# A helical minibinder against a Haladaptatus thermonuclease family protein

The target was a thermonuclease family protein from Haladaptatus, possibly a single domain of it. Its site combined lysines and arginines with exposed aromatic and aliphatic side chains.

Target sequence: MQPLEPYMTTSIASTTTVEPTATTTITEPQAGARTQTTYLRQSKTTNIDTPENSECFQARVTQVIDPTSLKINHSGKSRTVDLIGVSVPYSGQIHRKAVRYTKSQMDHQVVTVVSDPQVDTTDDSRMQAYVYIGNFMFNTDLVRIGYARVPDNQFSKRKEFMRKQQQAKHRSYGRWNTTTTTA

Starting binder, 65 residues with two helices: MRSPEEIERELEEIRRQQEERFREALEENPNLSGEEYRELAIEVLRSYIRALQALLDELEEEAAQ

The predicted pose of the binder on its target:
Amino acid sequence: MQPLEPYMTTSIASTTTVEPTATTTITEPQAGARTQTTYLRQSKTTNIDTPENSECFQARVTQVIDPTSLKINHSGKSRTVDLIGVSVPYSGQIHRKAVRYTKSQMDHQVVTVVSDPQVDTTDDSRMQAYVYIGNFMFNTDLVRIGYARVPDNQFSKRKEFMRKQQQAKHRSYGRWNTTTTTA
Amino acid sequence: MRSPEEIERELEEIRRQQEERFREALEENPNLSGEEYRELAIEVLRSYIRALQALLDELEEEAAQ
């Protein structure tokens, strides 16, 4: 059985019958369990991939500490979350754009926080995580727009992050834009 | 104080970032129902508005110096 260990529960939810696929797809579709790229309801339901031993919960962001670190409140407890898989320059124009972007997207929002067993060193006050707002993972959003690069450490979703980085490089976004003058 | 040209580039960058977010999401989810499509569009619009508001706030602070 695989009761989904309820993190967020719901269930079976997909309730309605994911039918069979009927509409969806024809044959393999959506595999909810497999293709985590189907993001539409992941943030609020059991569609988020939560490997064994991972935490998955909703929280409110109460402060953006820097482009890749957030303070959150989960059920009255405050914790700091560092975004897995992203590194932003420590100063300069891209740093300032990243600070603005992270604040604009994350501050005061309700998010879903998902840990990663390969990098999780959970304790009472600080953790590393993937953070979703709505249907979108914010970690890769920073990579997609060229504000973050993917560092060398290992984590479960590294291949997806590297693919997003390669796309951003190809499109010369953000930190990858070599035609930007230094001005 | 940013030049007019720099402001235009930042506006275009924000627009591009949000349009691509939407396009990628549609490509990754090709069989959305009409209601799911509307929810996705609303999420993208909210993100876009927040990005624009952040740029506006910076420009207003520069003007107030």

All structures and binding changes were computed by a model that assesses predicted interfaces; none was measured. Each variant was built on, and compared with, the best design so far, the incumbent.

## Helix 1 and the adjoining loop

E28I/N31L ranked worse than the start. Binder E28, on helix 1, had formed a salt bridge with target K164, which isoleucine could not replace. Loop position 31 made no lasting contact either way, so the lost charge pair was the likelier cause.

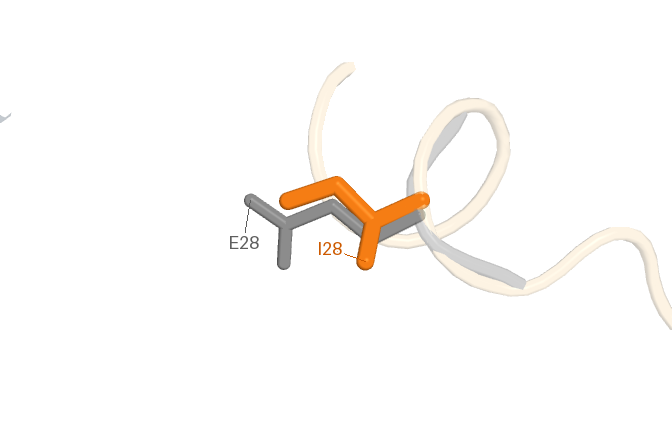
E28I with the old binder overlaid on the new pose, old side chain gray and new orange; target residues, blue in close-ups, are too distant to appear. The close-ups each come from a single predicted structure, whose polar contacts are dashed; the discussion ignores those that don't recur across predictions.

Q18A was predicted to impair binding. The helix 1 glutamine had only grazed target Y101, and alanine lost that touch as the binder repositioned. So small a contact hardly explained the result.

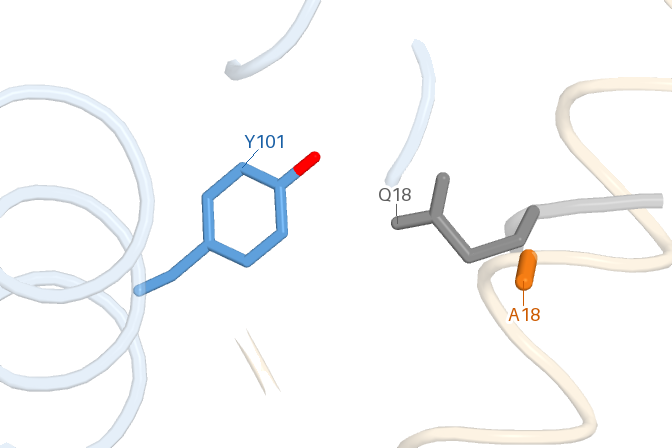
Q18A beside target Y101.

## Polar contacts along both helices

E24K/E39D/S47Y was far less likely to bind, by the model, which could not place it reliably. Binder E24 had paired with target K164 and R171, where lysine would probably be repelled. On helix 2, S47 had hydrogen-bonded to target Q105 and tyrosine might have crowded it, while E39 had no persistent contact.

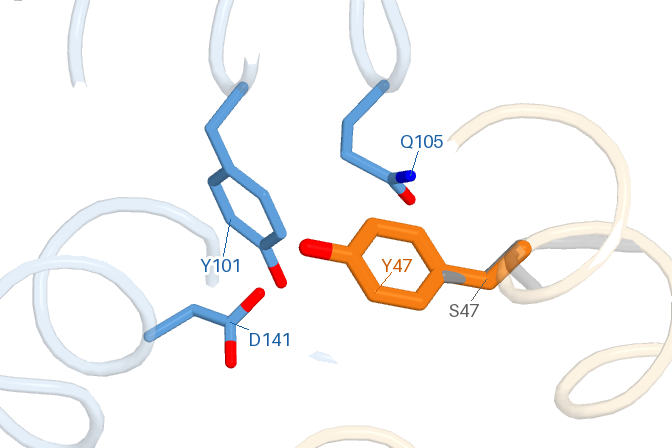
S47Y, overlaid on the earlier pose, with target Y101, Q105 and D141.

With R21E/E24V, predicted affinity decreased sharply. Binder R21 had hydrogen-bonded to target Y101, lain against F136 and paired with D141; glutamate lost these contacts and put like charges together at D141. Valine at 24 touched target R144 but gave up the bridges to K164 and R171. Either edit could have been costly.

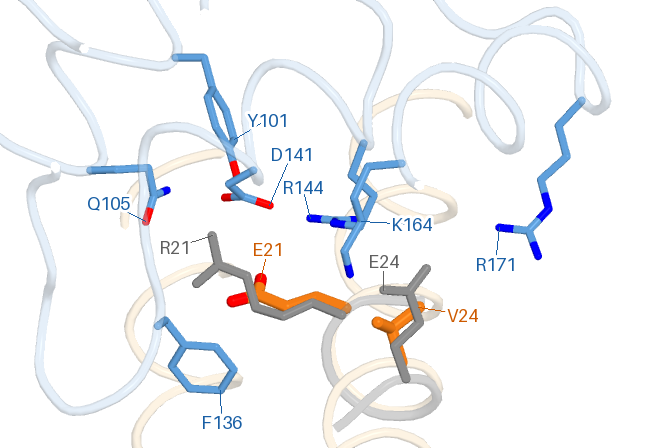
R21E/E24V among target F136, D141, R144, K164 and R171.

E10P/A54V/E58Q also ranked far worse, with no dependable placement. Binder E10 and E58 had formed salt bridges with target R100 from opposite helices, and A54 had rested against it. The edits removed those charges, added bulk and put a helix-breaking proline into helix 1, but their effects could not be separated.

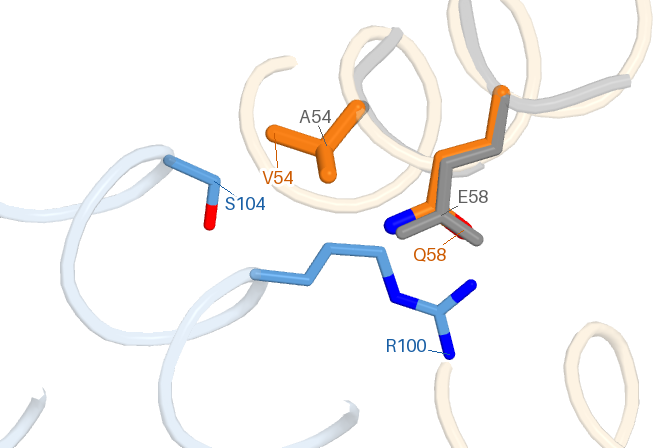
A54V and E58Q, overlaid on the earlier pose, with target R100 and S104.

## The hydrophobic patch and its surroundings

Q17F/E43Q was predicted to improve binding and became the incumbent. Phenylalanine at 17 kept the backbone hydrogen bond to target R144 and the contact with I145, trading a hydrogen bond to Y147 for contact with Y173. On helix 2, Q43 still bonded to the backbone of target N135 and now lay against F136. Better nonpolar packing might have helped, though neither edit was tested alone.

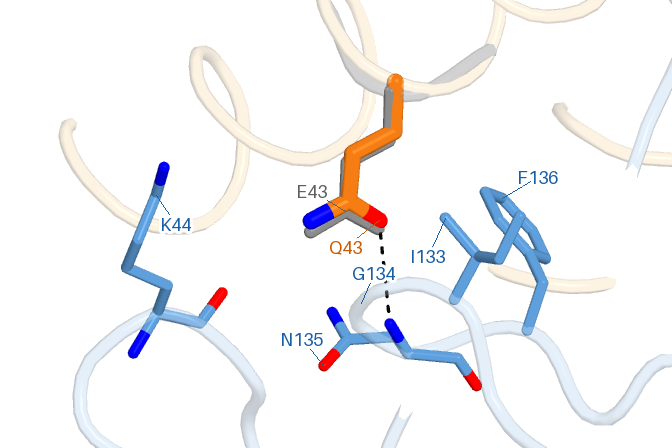
E43Q near target G134, N135 and F136, with the old binder overlaid on the new pose.

Q18A, tried on this new background, ranked better and was kept. Again the faint contact with target Y101 disappeared, and this time the binder settled with its R23 away from the like charge of target R171. The opposite outcomes suggested that the effect depended on the surrounding residues and pose.

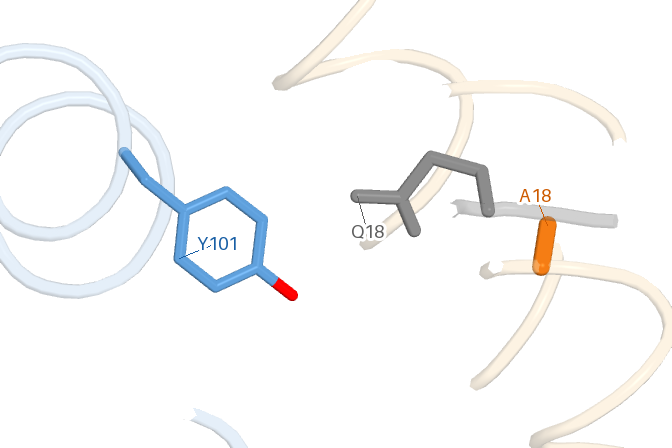
Q18A and neighboring target Y101.

E60F left predicted affinity essentially unchanged and was not adopted. Neither side chain at this helix 2 position engaged the target consistently. Binder Q43 lost its contacts with target G134 and N135, while E10 gained one with K97.

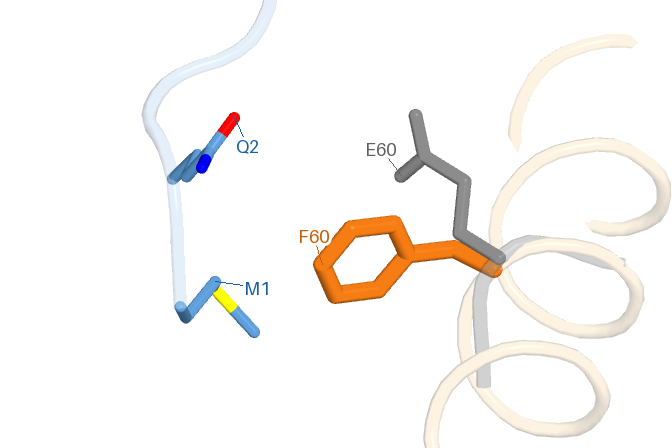
E60F with target M1 and Q2, the old binder overlaid on the new pose.

F17A/E35D/V44F ranked about the same, so the incumbent stayed. Alanine at 17 kept the backbone bond to target R144 but lost I145 and Y173, phenylalanine at 44 lost valine's contact with target F136, and position 35 remained unengaged. New contacts, including a salt bridge from binder E10 to target R96, might have compensated. An aromatic ring at 17 appeared dispensable.

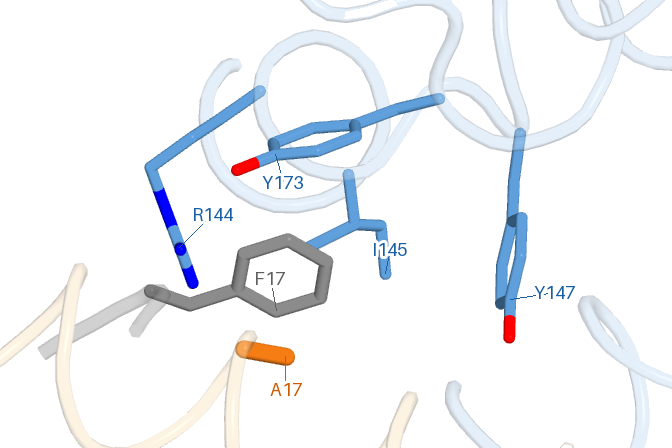
F17A with target R144, I145, Y147 and Y173.

R21Y/R50E was predicted to diminish binding greatly, and the model found no convincing arrangement. Tyrosine could not reproduce the salt bridge from binder R21 to target D141. On helix 2, R50 had lain along target S104 and hydrogen-bonded to Q109, which the shorter glutamate might not have reached.

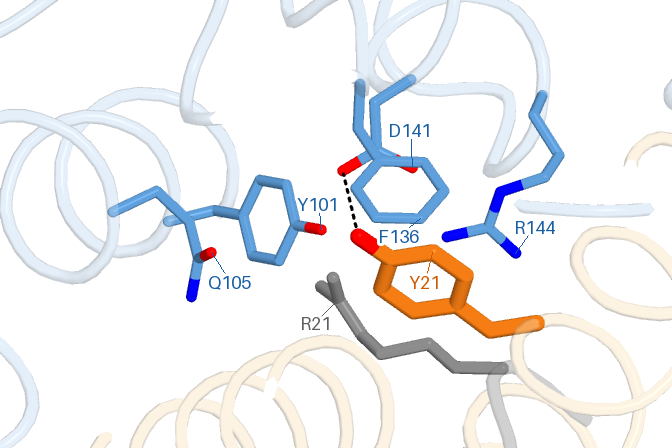
R21Y with target Y101, F136, D141 and R144.

Predicted affinity increased with F17I/R21K/L32I, which became the incumbent. Isoleucine at 17 nestled against target Y101 and I145 and retained the backbone bond to R144. Lysine at 21 lost the hydrogen bond to target Y101 but kept F136 and the D141 salt bridge, and leaned against R144. Loop position 32 stayed out of contact, while binder E13 gained a hydrogen bond to target Y147. A closer fit along helix 1 was plausible, without credit going to any single edit.

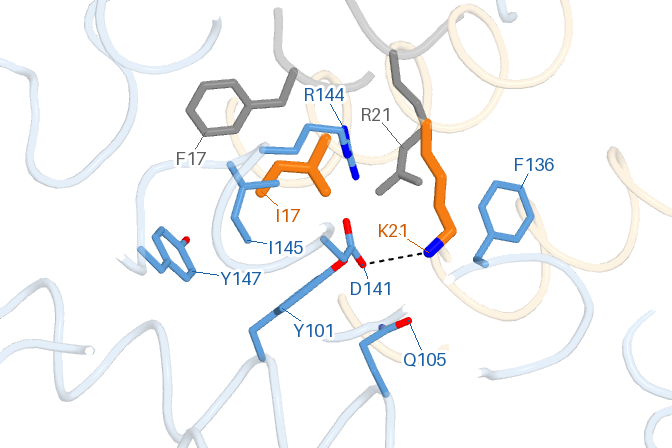
F17I and R21K with target Y101, F136, D141, R144 and I145.

## The basic rim and helix 2

E10A/E20Q ranked far worse. Alanine at 10 abandoned the salt bridges to target R96 and R100 and the contact with K97. Glutamine at 20 still touched target Y173 and bonded to the R144 backbone, but lost the R171 salt bridge and the Y173 hydrogen bond. Neutral contacts seemed a poor substitute for charge pairs here.

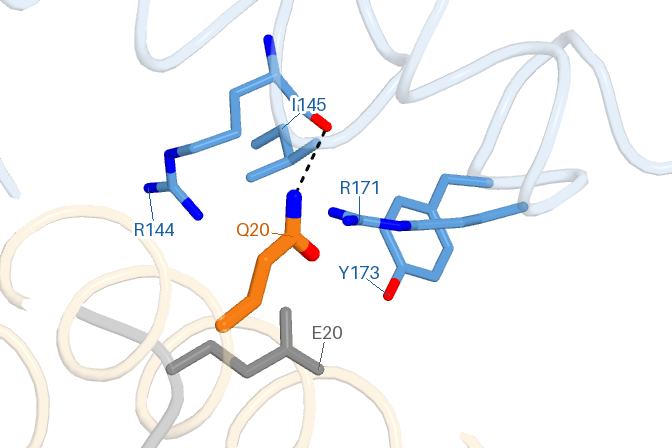
E20Q with target R144, I145, R171 and Y173.

I32Y/L55D was less likely to bind, by the model. Aspartate at 55 gained a salt bridge with target R100, which leucine had merely brushed, and position 32 remained uninvolved. Binder L40 lost contact with target N135. The contacts offered no clear explanation, though aspartate forms helices less readily than leucine.

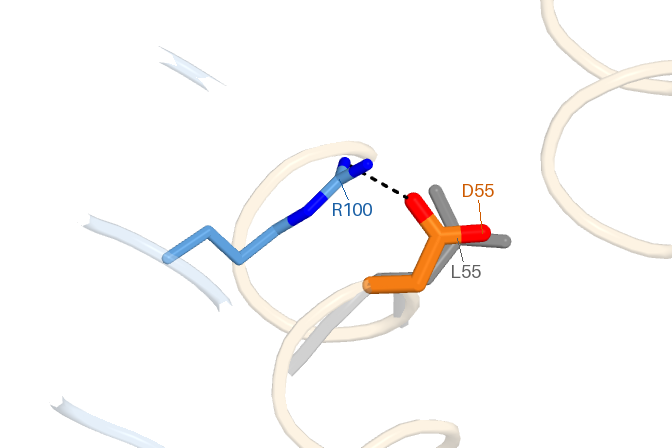
L55D beside target R100.

Y37V/S47F/E58Q was predicted to impair binding severely. Phenylalanine at 47 reached target I133 and kept the backbone bond to Q105, but lost serine's side-chain hydrogen bond. Glutamine at 58 replaced salt bridges to target R96 and R100 with hydrogen bonding to R100. Position 37 had no regular target contact, though its tyrosine might have supported the binder's fold.

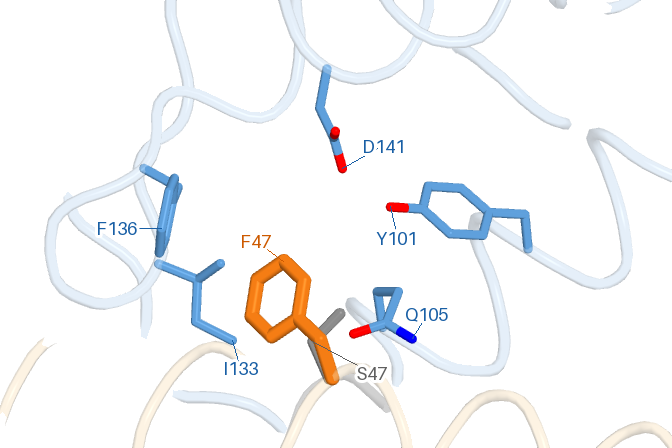
S47F with target Y101, Q105, I133 and F136.

Predicted affinity decreased with E20Q/L26A. Glutamine at 20 again exchanged the R171 salt bridge and Y173 hydrogen bond for contacts with target R144, while helix 1 position 26 stayed off the interface. The milder decline than with E10A/E20Q hinted that binder E10 mattered too, although the accompanying edits differed.

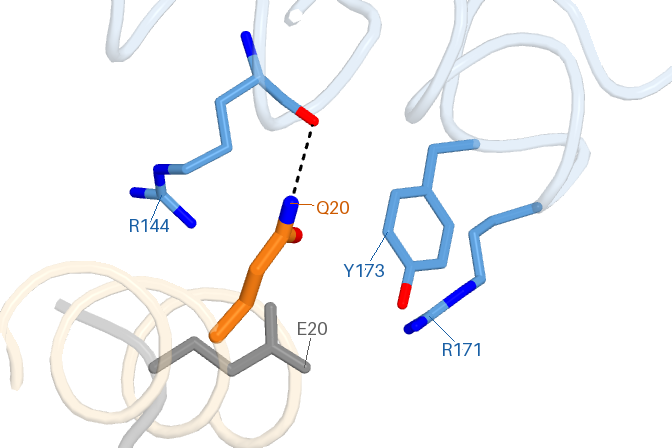
E20Q near target R144, R171 and Y173.

## What the target wants

The best design carried Q17I/Q18A/R21K/L32I/E43Q. It ranked far better than the start, with a confidently predicted interface.

Final sequence: MRSPEEIERELEEIRRIAEEKFREALEENPNISGEEYRELAIQVLRSYIRALQALLDELEEEAAQ

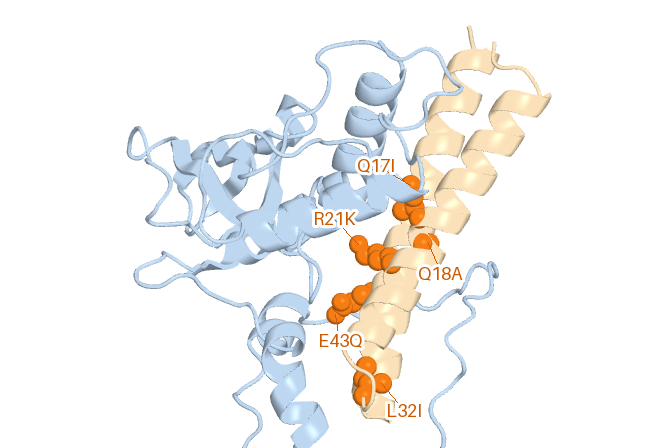
The final complex, target pale blue and binder pale orange, with side chains that differ from the start as orange spheres.

The predictions favored acidic residues facing the target's basic rim: binder E10 and E58 at R96 and R100, E13 at K97, and E20, E24 and E28 at K164 or R171. Every variant that removed one of these charges ranked worse, though always alongside other edits, and E13 went untested.

In the center, they favored a long, positive side chain at binder 21 to pair with target D141 and lie against F136. Position 17 tolerated several sizes, with isoleucine against target Y101 and I145 in the best design. Binder A25, L40, Q43 and V44 covered target F136, while small, polar S47 and long R50 hydrogen-bonded to target Q105 and Q109.

The predictions argued against neutralizing or reversing those charges and against aromatic residues at binder 21 or 47, with the caution that this evidence came from combined edits.